# Fitting a minibinder to a PASTA domain

The surface we are looking at belongs to a PASTA domain-containing protein from Actinotignum timonense. In the models, a helix lay beside short strands and loops, presenting nonpolar side chains, exposed backbone and a few charged groups.

Here is the target: MPELATGLTQARSQMEALGLTVETEVRGGNGAAPGTVLGSDPEAGSRVRPGSTVELLVAGAAPDSTVPDVADMAEAEARAVLEKAGFQVQVRYRETRAAAPGTVLRQDPGPGVSAAPGQKVTLIIAAR

And here is the starting minibinder, 66 residues long: QNSYIPMELVLMLLRTIQMFDNIRSTVKKIGKKNGDEKEAEKIIKKIEKISEERQKELIEAIKKSQ

Every structure and outcome here came from computer prediction, not from experiment. A script chose the mutations, and each candidate was built on the best design so far and compared with it. The starting design had no reliable position on the target.

## M7R + Q18R

With arginines replacing Met7 and Gln18 in the binder's first helix, predicted affinity fell. Neither version could be placed with confidence, so contacts offered no explanation.

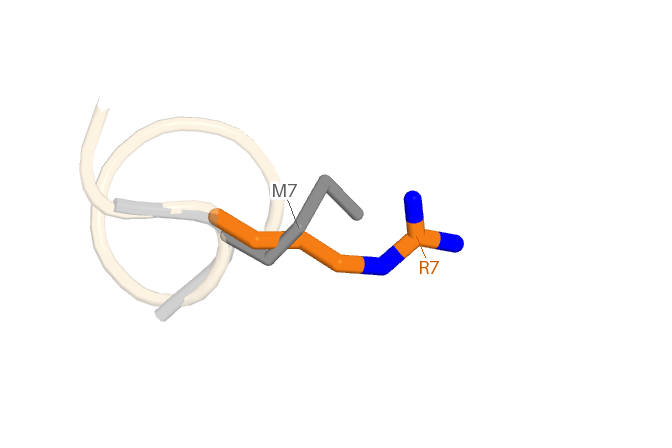
M7R, with the old binder laid onto the new pose; old side chains are gray, new ones orange and target residues blue, though none is near enough here. Only one of the repeated predictions is pictured each time, with dashes for its possible hydrogen bonds; the text follows the consensus of the predictions, so the two can differ.

## Q1N

Shortening the binder's Gln1 to asparagine left predicted affinity about level. The new residue made no lasting contact with the target, and the mutation was set aside.

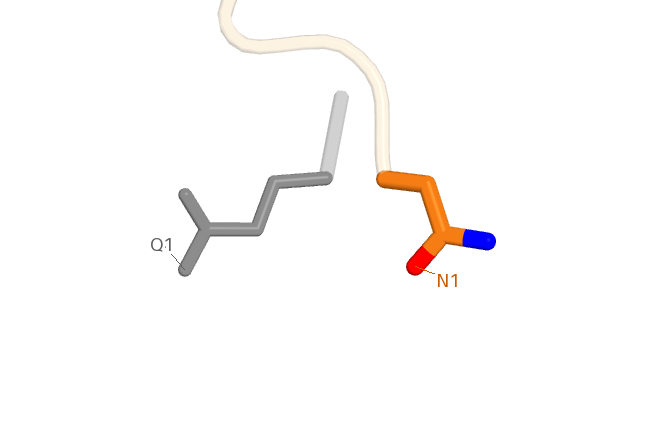
Q1N, with no target residue close enough to draw.

## Y4V + I5R + D21I + Q55E

This candidate altered the binder's opening loop and both helices, and predicted affinity fell. Without a dependable pose before or after, the cause stayed unknown.

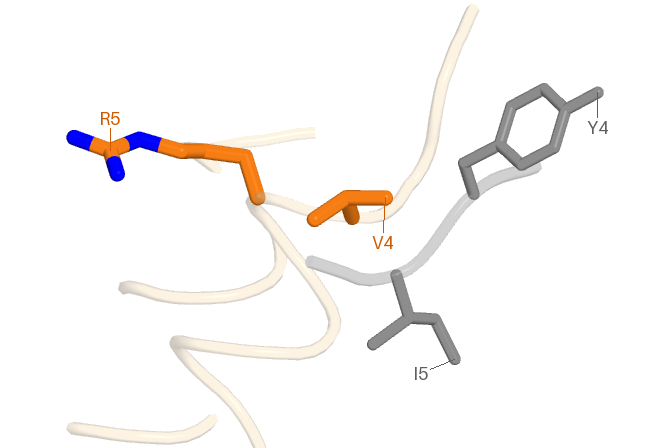
Y4V and I5R, with the old binder laid onto the new pose and no target residue nearby.

## L11M

Predicted affinity rose when methionine replaced Leu11 in the binder's first helix. A well-defined complex appeared, with Met11 against the target's Ser40 and Ala44. Methionine is unbranched and flexible, so it may have fitted where the forked leucine could not. This became the best design so far.

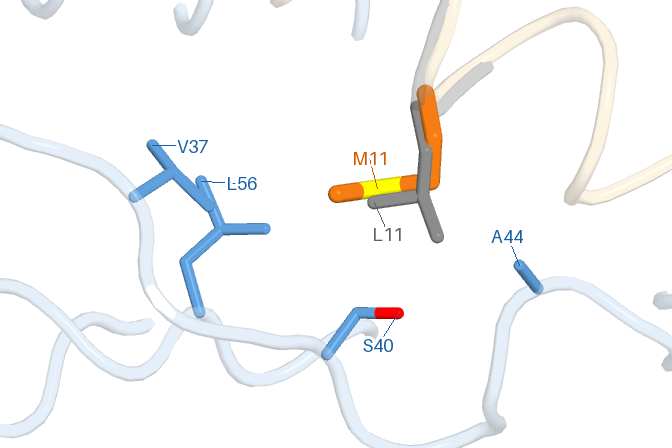
L11M among the target's Val37, Ser40, Ala44 and Leu56.

## Y4E

Glutamate in place of the binder's loop residue Tyr4 made little difference to predicted affinity. Tyrosine had rested on the target's Arg47 and Arg49, hydrogen bonding to the latter, while glutamate formed salt bridges with both. Exposed charge pairs compete with water, which may be why the trade was even. It was not kept.

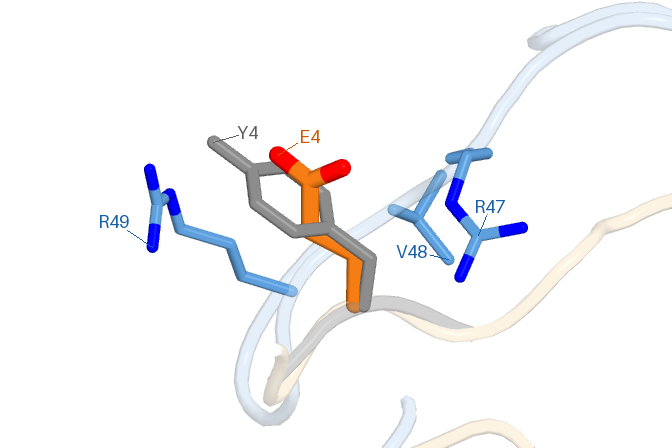
Y4E beside the target's Arg47, Val48 and Arg49.

## Y4F + I5L

Two conservative mutations in the binder's loop made predicted affinity fall, and the pose became uncertain. Phenylalanine lacked the hydroxyl of Tyr4, which had hydrogen bonded to the target's Arg49. Leucine changed the branching of Ile5, which had touched the target's Leu20 and Pro50 and paired backbones with its Val48. Either could have mattered.

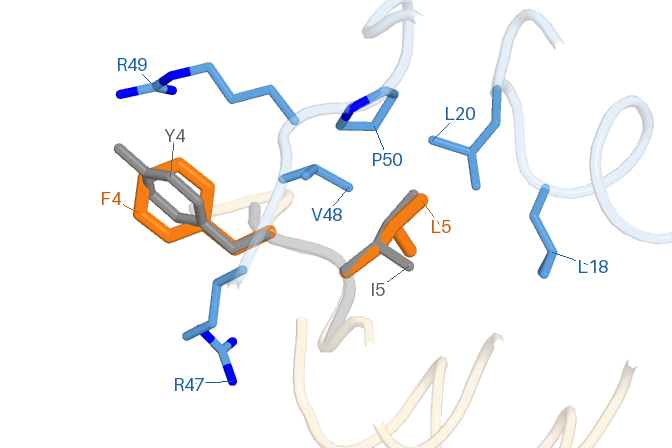
Y4F and I5L with the target's Leu18, Leu20 and Arg47 through Pro50.

## M7K + L14W

Predicted affinity fell sharply with lysine and tryptophan in the binder's first helix. Its Met7 had nestled among the target's Ala44, Ser46, Val48 and Val54, and its Leu14 against the target's Ala11, Met15 and Leu56. No convincing pose survived. A buried charge, an oversized ring or both were plausible causes.

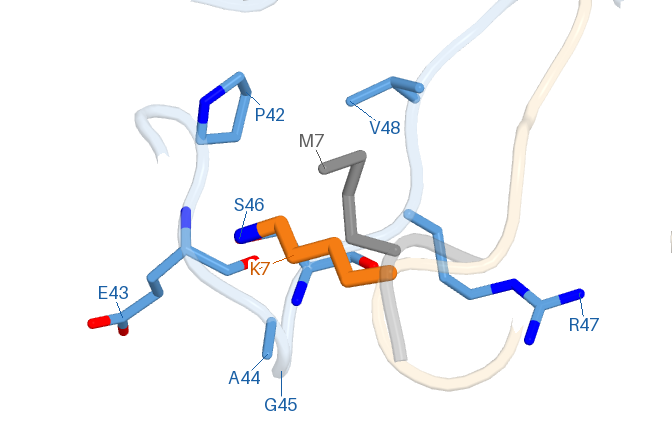
M7K laid onto the earlier design's pose, beside target residues Pro42 through Val48.

## I5L + E8L + V10L + M11W

Three leucines and a tryptophan lowered predicted affinity and left the binder's placement unclear. All replaced interface residues: the binder's Val10, for instance, had touched the target's Met15 and Leu20, and its Met11 had lain against the target's Ser40. Larger side chains may have crowded these spots, but no single mutation could be blamed.

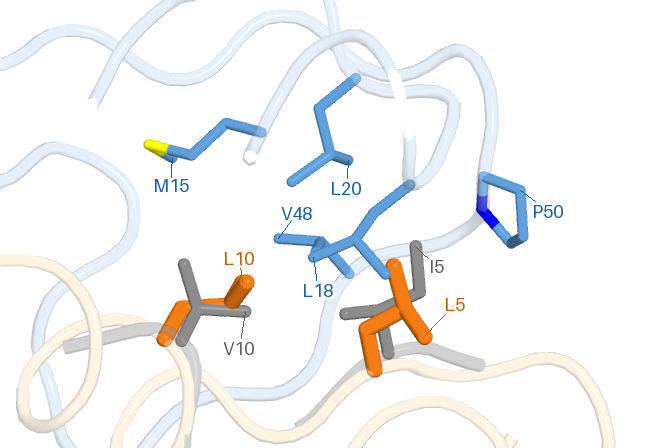
I5L and V10L near the target's Met15, Leu18, Leu20, Val48 and Pro50.

## M7I

Changing only the binder's Met7 to isoleucine was enough for predicted affinity to fall. Methionine had reached the target's Val48 and Val54 while its backbone bonded to that of the target's Ser46; with isoleucine, the pose was unresolved. Both are nonpolar, so this pocket probably needed a long, unbranched shape as well.

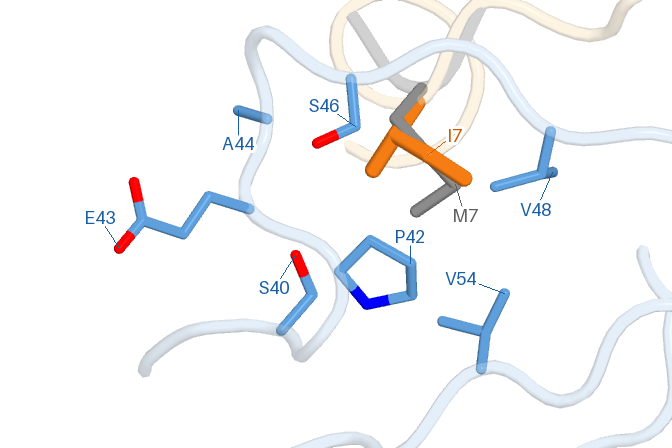
M7I amid target residues including Pro42, Ala44, Ser46, Val48 and Val54.

## E8K + S25D

Predicted affinity held roughly steady through these two charge changes in the first helix. The binder's Lys8 kept the backbone hydrogen bond that Glu8 had made to the target's Ala44, a bond needing neither side chain. Binder position 25 had no consistent contact either way. The pair was not adopted.

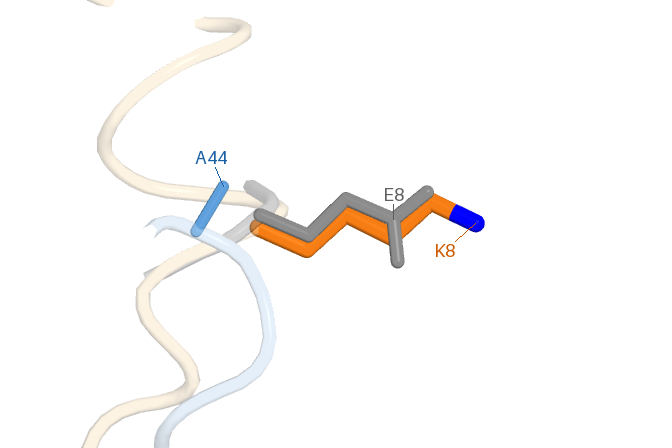
E8K next to the target's Ala44.

## I5V + M11L

Trimming the binder's Ile5 and restoring its Leu11 brought a fall in predicted affinity. The defined pose disappeared, as one might expect from undoing L11M. Valine may also have reached less well toward the target's Leu20 and Pro50.

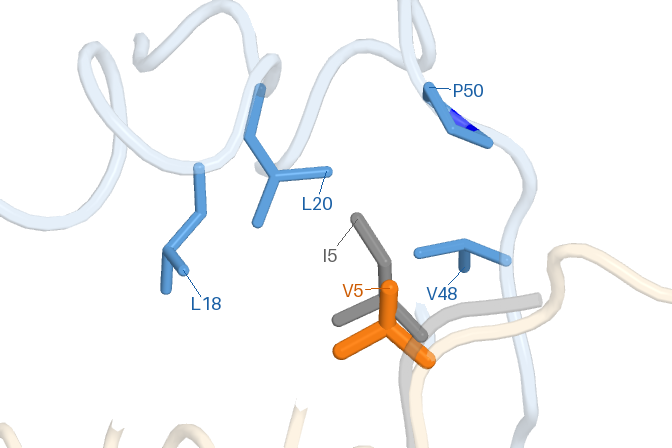
I5V laid onto the earlier design's pose, near the target's Leu18, Leu20, Val48 and Pro50.

## Y4E + D21S

Glutamate at binder position 4, now with serine at 21, raised predicted affinity, and both were carried forward. Glu4 formed a salt bridge with the target's Arg47. In the first helix, Asp21 had pressed on the target's Thr6 and Gly7 and hydrogen bonded to the glycine's backbone, whereas Ser21 only grazed them.

Since Y4E alone had changed little, the gain probably came from D21S or the combination. Holding a carboxylate against that helix may have cost more than its hydrogen bond repaid.

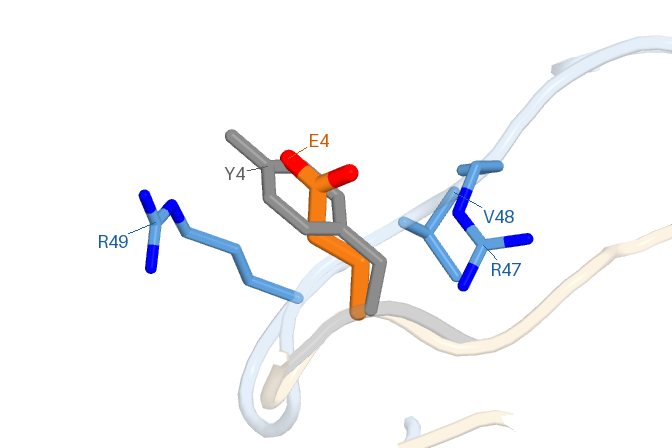
Y4E alongside the target's Arg47, Val48 and Arg49.

## L14V + S65A

With a smaller side chain in each binder helix, predicted affinity rose, and both mutations stayed. Leu14 had been touching the target's Val37 and Leu56; Val14 met the target's Ala11, Met15 and Val37. The binder's Ala65 preserved serine's backbone hydrogen bond to the target's Arg47. Valine may have seated the first helix better, though its effect was not isolated.

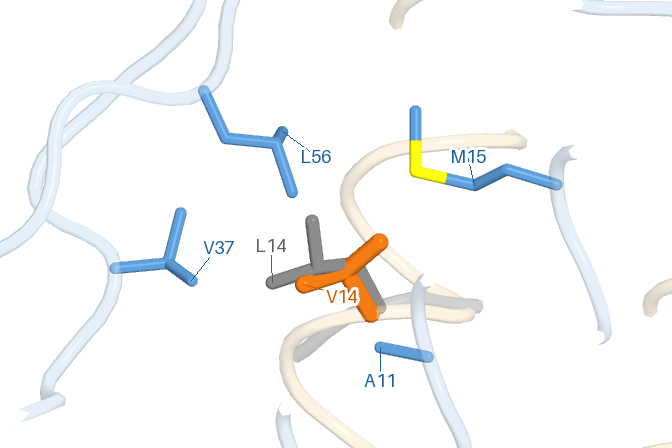
L14V among the target's Ala11, Met15, Val37 and Leu56.

## L13F + Q18M

A steep fall in predicted affinity followed these first-helix mutations. The binder's Leu13 had only brushed the target, while Phe13 leaned on the target's Gln14 and Met15. The binder's Met18 found the target's Leu4 and Leu8, but gave up glutamine's hydrogen bonds to the backbone of target residues Thr6, Gly35 and Val37. The backbone bond from binder Glu8 to target Ala44 also vanished. The added packing apparently could not make up for these losses.

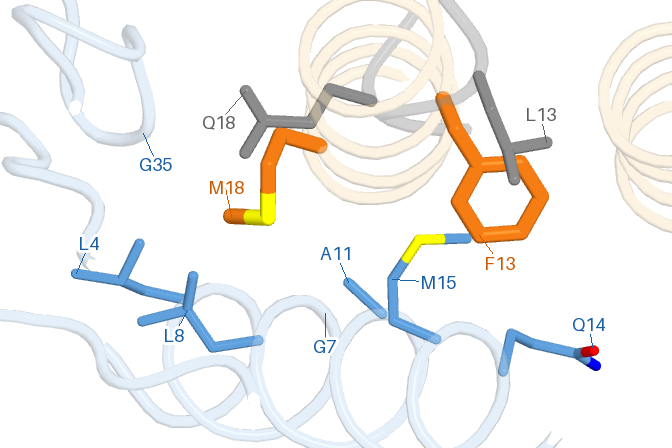
L13F and Q18M with target residues including Leu4, Leu8, Gln14, Met15 and Gly35.

## V10A + V14L

Shrinking the binder's Val10 while restoring its Leu14 made predicted affinity fall a long way. Ala10 scarcely reached the target's Met15 and Leu20, where valine had packed. Leu14 regained the target's Leu56, but the binder's Gln18 lost its packing on the target's Thr36 and Val37. A gap at one turn and extra bulk at the next may have shifted the helix.

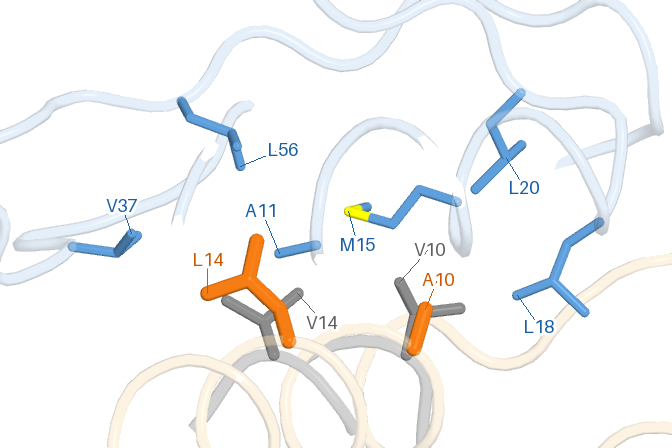
V10A and V14L facing the target's Ala11, Met15, Leu18, Leu20, Val37 and Leu56.

## Q1N + S3G + E8K + K28R

Predicted affinity rose with these four mutations, and all were retained. The binder's Asn1 and Arg28 newly skimmed the target's Arg47 and Glu3, respectively, while its Gly3 and Lys8 kept their predecessors' contacts. Such small differences did not explain the gain. Q1N and E8K had appeared in neutral candidates, which pointed tentatively to S3G, K28R or a joint effect.

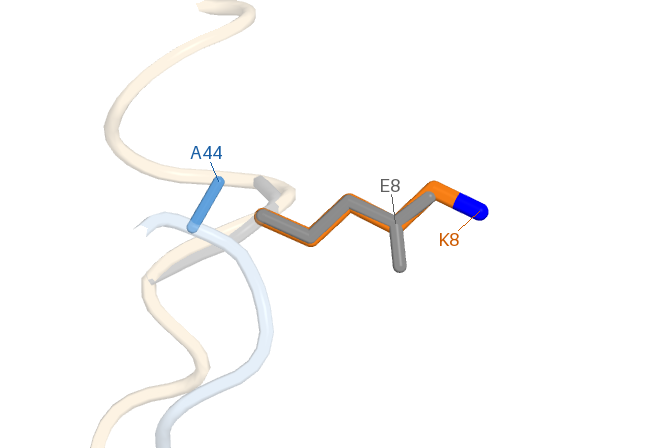
E8K beside the target's Ala44.

## Q18D

When aspartate replaced the binder's Gln18, predicted affinity fell. Glutamine had hydrogen bonded to the backbone of the target's Gly35 and Val37, while aspartate made only faint contact with the target's Gly35 and Thr36. Shorter, charged and lacking an amide donor, it probably could not serve that stretch of backbone.

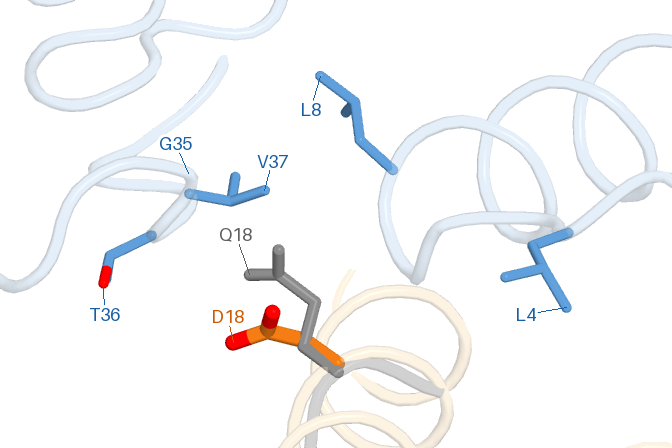
Q18D near the target's Leu4, Leu8, Gly35, Thr36 and Val37.

## What the predictions favored

The best design overall carried Q1N + S3G + Y4E + E8K + L11M + L14V + D21S + K28R + S65A. Its modelled interface was confident, and its predicted affinity stood far above the start.

Its sequence was: NNGEIPMKLVMMLVRTIQMFSNIRSTVRKIGKKNGDEKEAEKIIKKIEKISEERQKELIEAIKKAQ

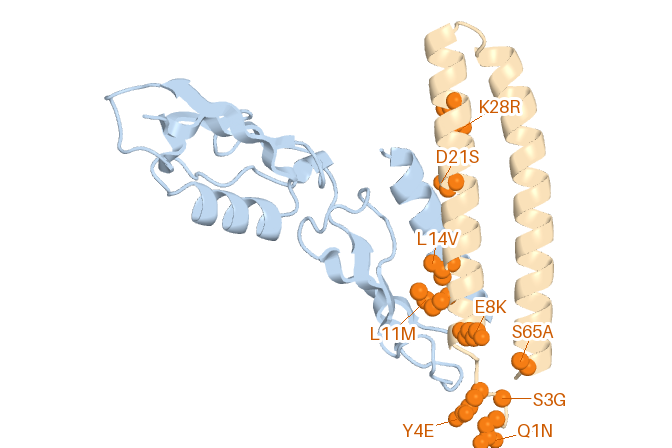
The final complex, with the target pale blue, the binder pale orange and side chains that differ from the start as orange spheres.

So what did this target want? The predictions favored a nonpolar strip of well-matched shapes. Flexible methionines suited binder positions 7 and 11, the former reaching the target's Val48 and Val54, the latter its Gly39, Ser40 and Leu56. Compact valines at binder positions 10 and 14 flanked the target's Met15, while the binder's Ile5 covered the target's Leu20 and Pro50. The binder's Ile17 and Ile62 also met the target's helix, but were never varied.

Around that strip, the predictions favored hydrogen bonds to the target's backbone. The main chain at binder positions 5, 7 and 8 paired with the target's Val48, Ser46 and Ala44, and position 18 did best with glutamine's long, neutral amide. Binder position 4 accepted tyrosine or glutamate, position 8 took either charge, and a small serine appeared to suit position 21.

The clearest things to avoid were branched replacements for the binder's two methionines and aspartate at its position 18. Evidence from combined mutations also argued, less firmly, against charge at binder position 7, tryptophan in the strip, resizing Val10, replacing Ile5, or trading Gln18's hydrogen bonds for more nonpolar contact.